# Shaping an antibody against Pdzd8

The binder covers a mostly helical surface of Drosophila melanogaster PDZ domain-containing protein 8 (Pdzd8), where asparagines, hydrophobic side chains and basic residues lie beside neighbouring strands and loops.

Target sequence: HQESLRRASALVSLNFVMQFLFHEFKNSNRVRKWFYRKLSIELDELISKTTTGKLLDKLTIKELELGDQFPDVKSLSVHNVELDKDEQRIENLDLLLDINYVGNFTTSIDADMVLGKKGSITLRVKQLSGMARLQFTRKPYTHWSISFLGDPELILDIESKYQGRQMQSNITNLISNQIRKAVRRKHTLPNYKLRYKP

Starting antibody Fv: VH: QVQLVQSGAEVKKPGASVKVSCKASGGTFSSYVIHWVRQAPGQGLEWIGYIIPLFGITNYNQKFKNRVTMTRDTSTSTAYMELSRLRSEDTAVYYCARSSYTSSGYEYFDYWGQGTTLTVSS VL: DIQMTQSPSSLSASVGDRVTITCKASQTVYYSGDSYMNWYQQKPGKAPKLLIYAASSLQSGVPSRFSGSGSGTDFTLTISPVQAEDFATYYCQQSYDDPYTFGAGTKLELK

Here is the predicted structure of the unmutated complex.
């Protein structure tokens, strides 16, 4: 009983610190450029790796807003720690986090399609919740990775236009379906881990 | 009222090709997805793939990838499925179905064509 | 591919009975609040007709005597009470991952 109260207090403190840091740095040019670069890499992969990408000439990030909240951590545990015995430093660190995100991350992407056709998508993340694994490792090189251990809950608001006109809701909902499938396939174990250098 | 009307029955020899049509009426053709599903005699249902008419984007079941081509003509609100190098096991009823999506992005098939019977025999 | 195991393969019932048909997926078909399981009715010589989508959502125009339940891998279609027009073959189908796959069907026959 007392132990559960201590753990709850520590999580409140962690969430407060993380929200404070988020609000201090979310508008910095370095942080925004970092997210822009990561999203651009994902868009380039879409163009180069899919049959649908062959219909696209160029994807341009028009807007990128990090939203108003950092993910809330509902639980945190250390799953694995490995040390380099000789140097007494961490070789591998696995953290399991139960997160709930409702911060309204928003991006707008313009698509130049073949035959001069134009489209645009505005995507807002209303909710992203699930158990995530955050891993630090030094092999093959020092980096962090993040992935979901199961299927996260993902709720999106999507607006889409084709040739300057609002698409019918069925097409926008189809786009939501495809994005949910892509997240499921790419960012949920066992299929893929996102990797980040410090 | 939405209605999907398919082309008539076909009899083909092994090695030939068939092209089945699916004409949509009573709705906006370009705003939906058209799937193709077949059913061999006395058997269950088998998904072949889909086309998104607005973009011409297709996605095929790997089993059929090298033999199936899906196209559309938006001016006539008609989707087409062509299956080549026919075999006797391709004998089946071929259905088109339209899919709609809920606001959360859940896909469901709201209308089906009446089916097109293909018989492949020597 | 996700295999859909449907049982029973056939059953007999009288008008007024409660009938339960089960479907098991070879892996979870749940993602982000949705169970990607659909149920269809097919009468001889006719196209399939959607009854239930998202495991439990009743399609427009389908009588309330049809209901679906379950999540993850195990799903149930219930018909209560069975009516004369309900004698048909029923299929489950997953739309979680490509290729979409169907169960082998359950034939509901008049006793």
């Amino acid at each position: 009983h007392q132990e559960s109260l201590r753990r709850a207090s520590a999580l409140v403190s962690l969430n407060f610190v993380m929200q404070f840091l988020f609000h201090e740095f979310k508008n910095s040019n370095r942080v925004r450029k970092w997210f822009y670069r990561k999203l651009s890499i994902e868009l380039d992969e879409l163009i180069s790796k899919t049959t649908t990408g062959k219909l696209l000439d160029k994807l341009t990030i028009k807007e990128l807003e990090l939203g108003d909240q950092f993910p809330d951590v509902k639980s945190l545990s250390v799953h694995n720690v490995e040390l380099d015995k000789d140097e007494q430093r961490i070789e591998n660190l696995d953290l399991l986090l139960d997160i709930n995100y409702v911060g309204n991350f928003t991006t707008s992407i313009d698509a130049d399609m073949v035959l001069g056709k134009k489209g645009s998508i505005t995507l807002r993340v209303k909710q992203l919740s699930g158990m995530a694994r955050l891993q630090f490792t030094r092999k093959p090189y020092t980096h962090w990775s993040i992935s979901f251990l199961g299927d996260p809950e993902l709720i999106l608001d999507i607006e889409s236009k084709y040739q300057g006109r609002q698409m019918q809701s069925n097409i926008t909902n189809l786009i939501s379906n495809q994005i949910r499938k892509a997240v499921r396939r790419k960012h949920t174990l066992p299929n893929y881990k996102l990797r980040y250098k410090p | 009222q939405v209605q999907l009307v398919q082309s008539g029955a076909e009899v083909k020899k092994p090695g030939a090709s068939v092209k089945v049509s699916c004409k949509a009426s009573g709705g906006t053709f370009s705003s939906y997805v058209i799937h193709w599903v077949r059913q061999a005699p006395g058997q269950g249902l088998e998904w072949i793939g889909y086309i998104i008419p607005l973009f011409g984007i297709t996605n095929y079941n790997q089993k059929f990838k090298n033999r199936v081509t899906m196209t559309r003509d938006t001016s006539t609100s008609t989707a087409y499925m062509e299956l080549s190098r026919l075999r006797s096991e391709d004998t089946a009823v071929y259905y088109c179905a339209r899919s709609s999506y809920t606001s959360s992005g859940y896909e469901y098939f709201d209308y089906w064509g009446q089916g097109t019977t293909l018989t492949v025999s020597s | 591919d996700i295999q859909m195991t449907q049982s029973p393969s056939s059953l007999s019932a009288s008008v007024g009975d409660r009938v339960t048909i089960t479907c098991k997926a070879s892996q979870t078909v749940y993602y982000s609040g949705d169970s990607y399981m659909n149920w269809y009715q097919q009468k001889p010589g006719k196209a399939p007709k959607l009854l239930i989508y998202a495991a439990s959502s009743l399609q427009s125009g389908v009588p309330s005597r049809f209901s679906g339940s379950g999540s993850g891998t195990d799903f149930t279609l219930t018909i209560s009470p069975v009516q004369a027009e309900d004698f048909a073959t029923y299929y489950c189908q997953q739309s979680y991952d490509d290729p979409y796959t169907f169960g082998a069907g359950t034939k509901l026959e008049l006793k």

Every structure and outcome here is computed, and nothing has been measured. HC and LC mark the binder's heavy and light chains; residues without a prefix belong to the target. Numbering is sequential along each chain. Each round edits the incumbent, the best design so far.

## Round 1

HC S103, in CDR-H3, grazes N173. LC S32, in CDR-L1, touches E153 and hydrogen-bonds to R180 and the L154 backbone. Is HC S103A with LC S32I an upgrade or a downgrade?

Prediction: A downgrade, so the starting design stays. Isoleucine rests against P152, L154 and R180 but loses serine's side-chain hydrogen bonds. That loss may be responsible, though the edits are not separated.

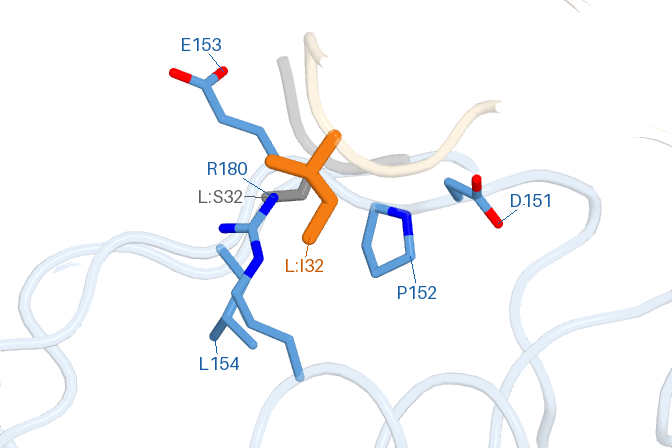
LC S32I beside P152, L154 and R180, with the old side chain gray, the new one orange and target residues blue. Here and below, any dashes link polar atoms that lie close in one sampled model; some don't hold up in repeat predictions, and the text doesn't count them.

## Round 2

HC F55, in CDR-H2, touches M113 and Y162. LC Y31, in CDR-L1, meets D151, P152, R180 and R184. Does HC F55W with LC Y31F favour or disfavour binding?

Prediction: It favours binding, and both edits are kept. Tryptophan additionally reaches M167 and I171, while phenylalanine gives up D151 and a backbone hydrogen bond to R180 but gains L154 and V183. Either may help by burying more hydrophobic surface.

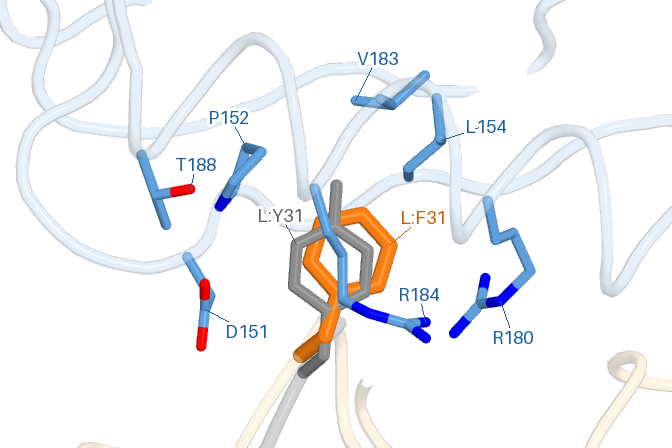
LC Y31F among P152, L154, R180, V183 and R184.

## Round 3

HC L54, in CDR-H2, lies against Y162 and I171; LC S57, in CDR-L2, has no lasting contact. Should we expect HC L54I with LC S57N to boost binding?

Prediction: No, expect little change, and the incumbent stays. Isoleucine keeps Y162 and loses I171, suggesting that the latter contact is dispensable. The asparagine finds no partner.

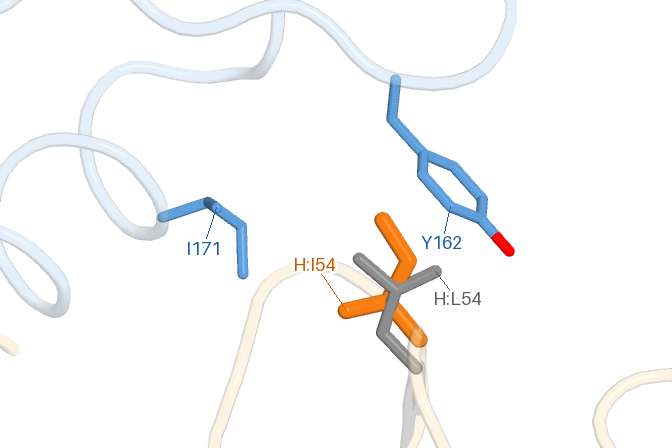
HC L54I beside Y162 and I171.

## Round 4

LC F31 nestles among P152, L154, R180, V183 and R184. Imagine a binder differing only by LC F31W: how would its affinity compare?

Prediction: Lower affinity, so phenylalanine stays. Tryptophan hydrogen-bonds to the P152 backbone but loses V183, and both its loop neighbours shed contacts. The larger ring probably fits this niche less well.

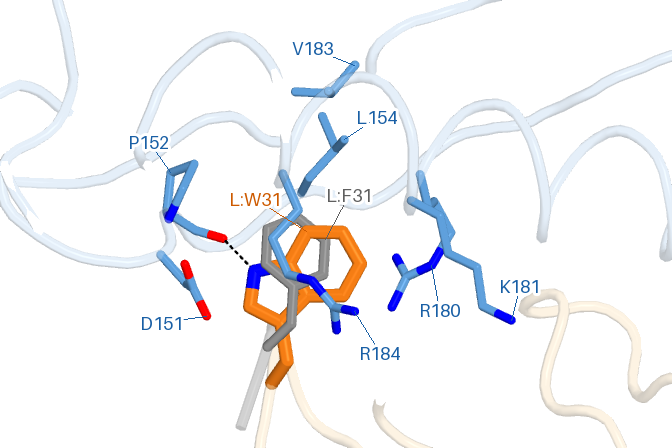
LC F31W near P152, L154, V183 and R184.

## Round 5

HC G105, in CDR-H3, hydrogen-bonds through its backbone to N177. Could you say whether HC G105Y is favourable for binding?

Prediction: No, strongly unfavourable, and it is dropped. The variant cannot be placed reliably on the target. Perhaps the loop needs glycine's flexibility, or has no room for a ring against the helix.

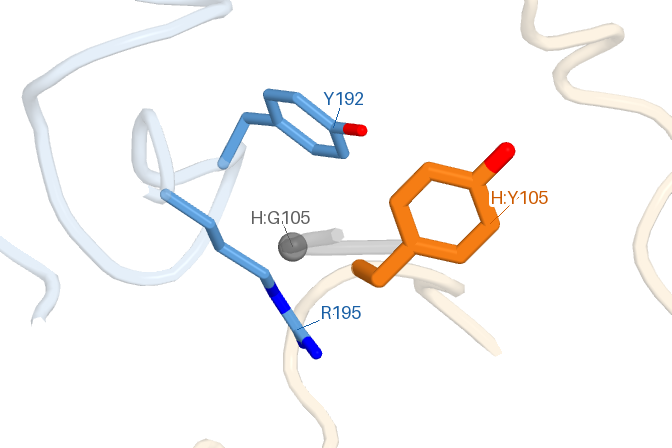
HC G105Y with Y192 and R195, the earlier binder superimposed on the variant's pose.

## Round 6

HC Y50, in CDR-H2, brushes Q178, and HC L54 touches Y162 and I171. LC Y30, in CDR-L1, leans on D151. Would ordering HC Y50R, HC L54I and LC Y30R together give a better binder?

Prediction: Yes, a better binder, and all three carry forward. LC R30 forms a salt bridge with D151, HC I54 keeps Y162, and HC R50 sits near the like charge of K181. The salt bridge is the likeliest benefit, although it is not tested alone.

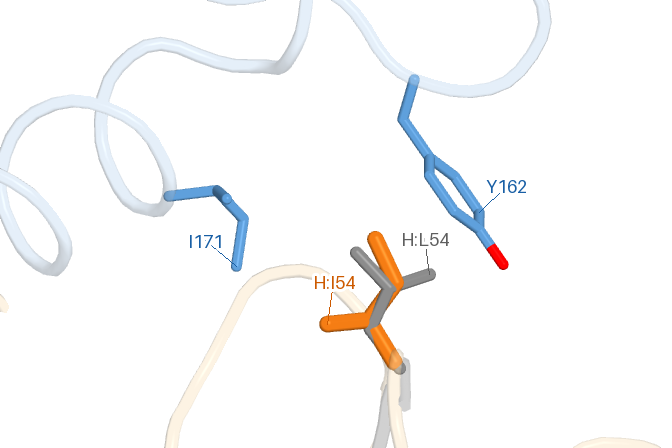
HC L54I shown with Y162 and I171.

## Round 7

HC R50 lies near K181, and LC T28, in CDR-L1, touches L189. LC A54 and LC S57, in CDR-L2, lack stable contacts. Is HC R50Y with LC T28S, LC A54D and LC S57N an upgrade or a downgrade?

Prediction: Neither; a sideways move that is not kept. Tyrosine removes the like-charge pairing, serine lets go of L189, and the CDR-L2 positions remain unengaged. These effects may be small or may cancel.

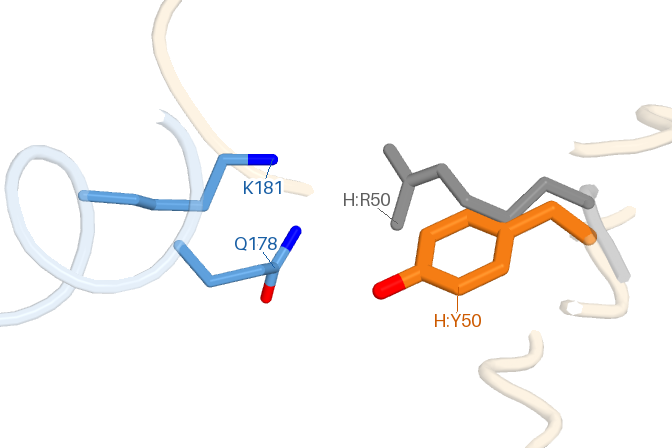
HC R50Y beside Q178 and K181.

## Round 8

HC S30, in CDR-H1, skims I171; HC I57, in CDR-H2, contacts T52 and L55; framework residue HC K65 has no regular partner. Do HC S30T, HC I57F and HC K65E together favour or disfavour binding?

Prediction: They do neither, so the incumbent stands. Each new residue repeats its predecessor's contact pattern, which may explain the tie.

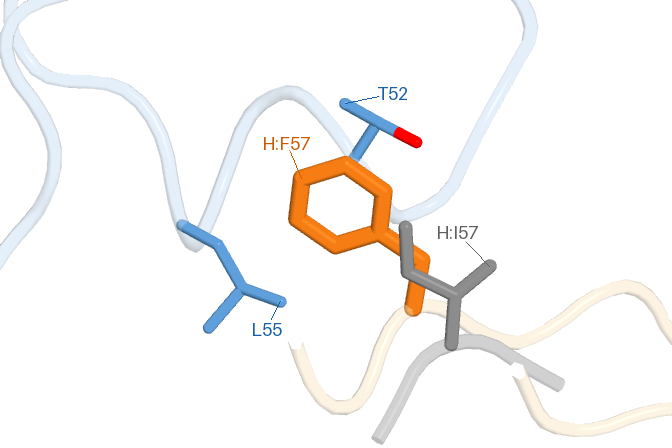
HC I57F against T52 and L55.

## Round 9

HC I57 contacts T52 and L55, neighbouring HC T58 grazes T51, and HC S99, in CDR-H3, brushes N170. HC G27, in CDR-H1, and LC S57 make no persistent contact. Should we expect a boost from HC G27Y, HC I57F, HC T58P, HC S99A and LC S57N?

Prediction: No, expect about the same binding, and none is kept. The edited residues gain no partners. Elsewhere, HC I54 and HC W55 lose some hydrophobic contact while HC S31 and LC Q27 gain contacts, possibly in compensation.

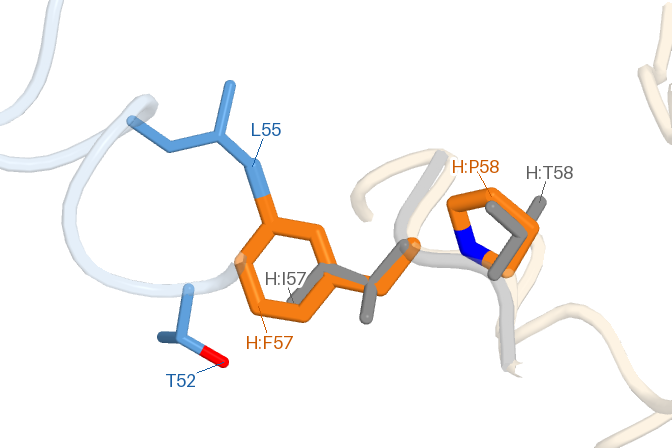
HC I57F and HC T58P near T52 and L55.

## Round 10

HC R50 still sits close to K181. If the only edit is HC R50Y, how does affinity compare?

Prediction: Comparable affinity, so arginine stays. Tyrosine only just reaches Q178. The tie suggests that nearby K181 costs little, and that this arginine does not drive the gain in round 6.

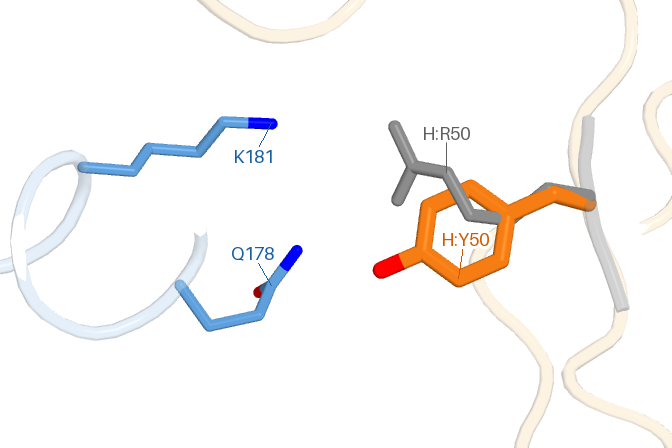
HC R50Y shown with Q178 and K181.

## Round 11

HC T58 lightly touches T51, and LC T28 rests on L189. Is HC T58H with LC T28F a favourable change?

Prediction: Neutral, and the incumbent remains. Histidine makes a backbone hydrogen bond to T51, while phenylalanine exchanges L189 for G150 and D151. These new contacts appear to add little.

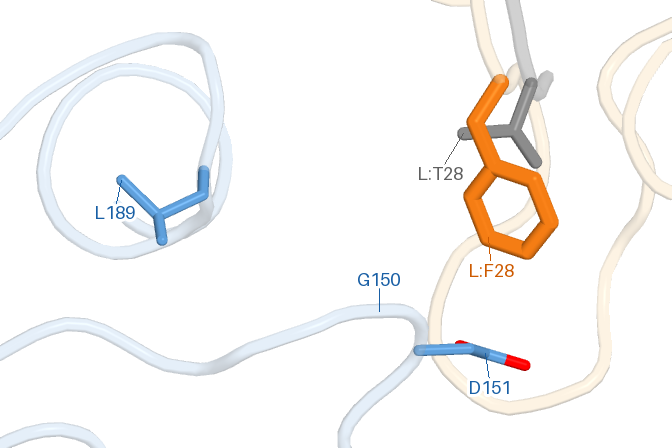
LC T28F with G150, D151 and L189.

## Round 12

HC R50 neighbours K181, HC I57 meets T52 and L55, HC T58 grazes T51, HC S99 skims N170, and HC G27 is unengaged. Would ordering HC G27Y, HC R50Y, HC I57F, HC T58P and HC S99A together give a better binder?

Prediction: Yes, slightly better, and all five are kept. HC Y50 now hydrogen-bonds to Q178, phenylalanine retains T52 and L55, and proline brushes T52. The hydrogen bond may help, but HC R50Y alone is neutral, as are the other four alongside LC S57N. The small gain seems to belong to the combination.

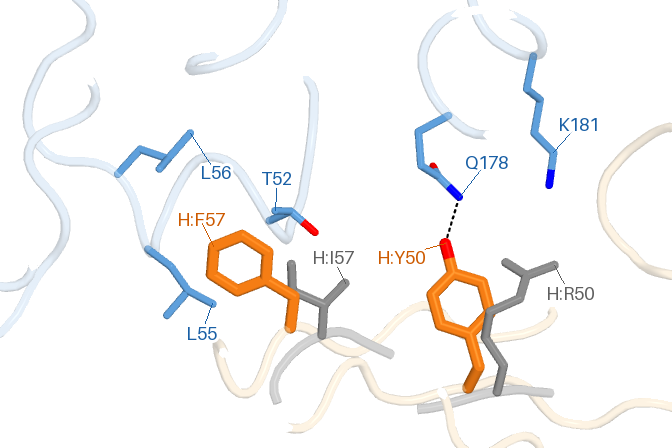
HC I57F and HC R50Y with T52, L55, Q178 and K181.

## Round 13

LC S32 now touches E153 and hydrogen-bonds with D151, P152 and L154. Is LC S32K an upgrade or a downgrade?

Prediction: A large downgrade, so serine stays. Lysine bonds to the D151 backbone, but the L154 hydrogen bond disappears, as do the LC R30 salt bridge and the bond from HC S104 to R180. Taken with round 1, this suggests that the site needs a small polar residue.

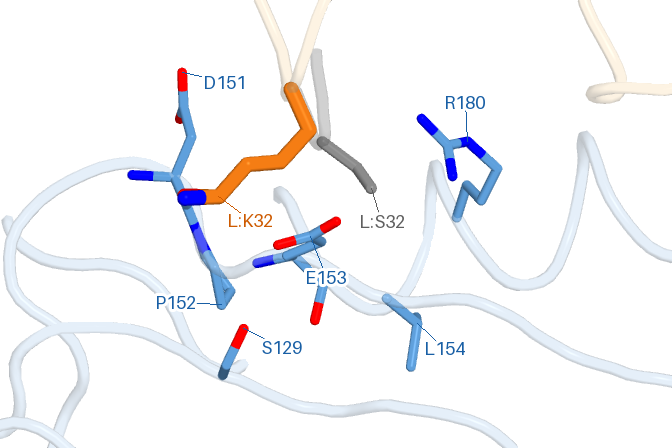
LC S32K among D151, P152, E153, L154 and R180.

## Round 14

HC Y101, in CDR-H3, lies across N173, L174 and N177, with a backbone hydrogen bond to N170. LC Y96, in CDR-L3, rests against R184 and hydrogen-bonds to it through the backbone. Does HC Y101L with LC Y96D favour or disfavour binding?

Prediction: It strongly disfavours binding, and both edits are dropped. No trustworthy pose emerges, so new contacts cannot be read. Lost aromatic packing is a plausible cause, but neither edit can be singled out.

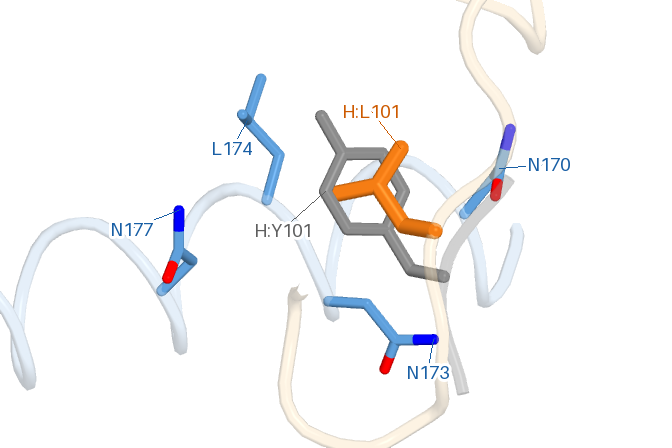
HC Y101L with N170, N173, L174 and N177.

## The resulting design

The round 12 design is the overall best and is predicted to be far better than the start. It carries HC G27Y, HC L54I, HC F55W, HC I57F, HC T58P, HC S99A, LC Y30R and LC Y31F, with HC Y50 restored.

Final sequence: VH: QVQLVQSGAEVKKPGASVKVSCKASGYTFSSYVIHWVRQAPGQGLEWIGYIIPIWGFPNYNQKFKNRVTMTRDTSTSTAYMELSRLRSEDTAVYYCARASYTSSGYEYFDYWGQGTTLTVSS VL: DIQMTQSPSSLSASVGDRVTITCKASQTVRFSGDSYMNWYQQKPGKAPKLLIYAASSLQSGVPSRFSGSGSGTDFTLTISPVQAEDFATYYCQQSYDDPYTFGAGTKLELK

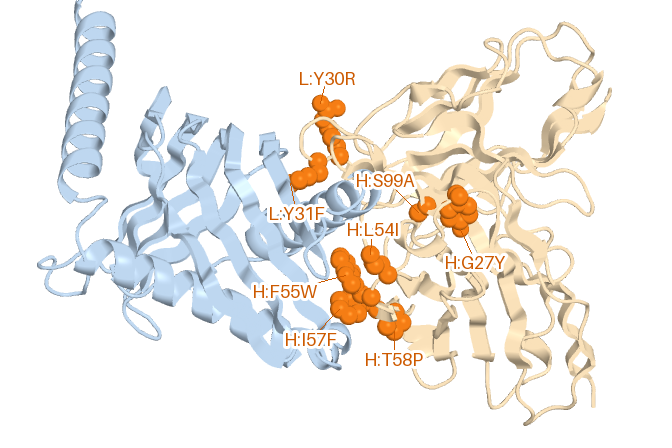
The final complex, with the target pale blue, the binder pale orange and side chains that differ from the start as orange spheres.

## What this target wants

The predictions favour aromatic rings sized to two hydrophobic patches: HC W55 against M113, Y162, M167, I171 and I175, and LC F31 against P152, L154 and V183. They also favour complementary charges, with LC R30 facing D151. LC D34, LC D97 and LC D98 pair with R180, R185 and K181 respectively, though no edit tests them.

Along the central helix, the models support retaining HC G105 and the tyrosine pair HC Y101 and LC Y96. Beside L154 they prefer the small, hydrogen-bonding LC S32. HC positions 50, 54, 57 and 58 and LC position 28 appear more tolerant, and the CDR-L2 edits show no benefit.

The predicted liabilities to avoid are added bulk at HC position 105 or LC position 32, tryptophan at LC position 31, and replacing that tyrosine pair with leucine and aspartate.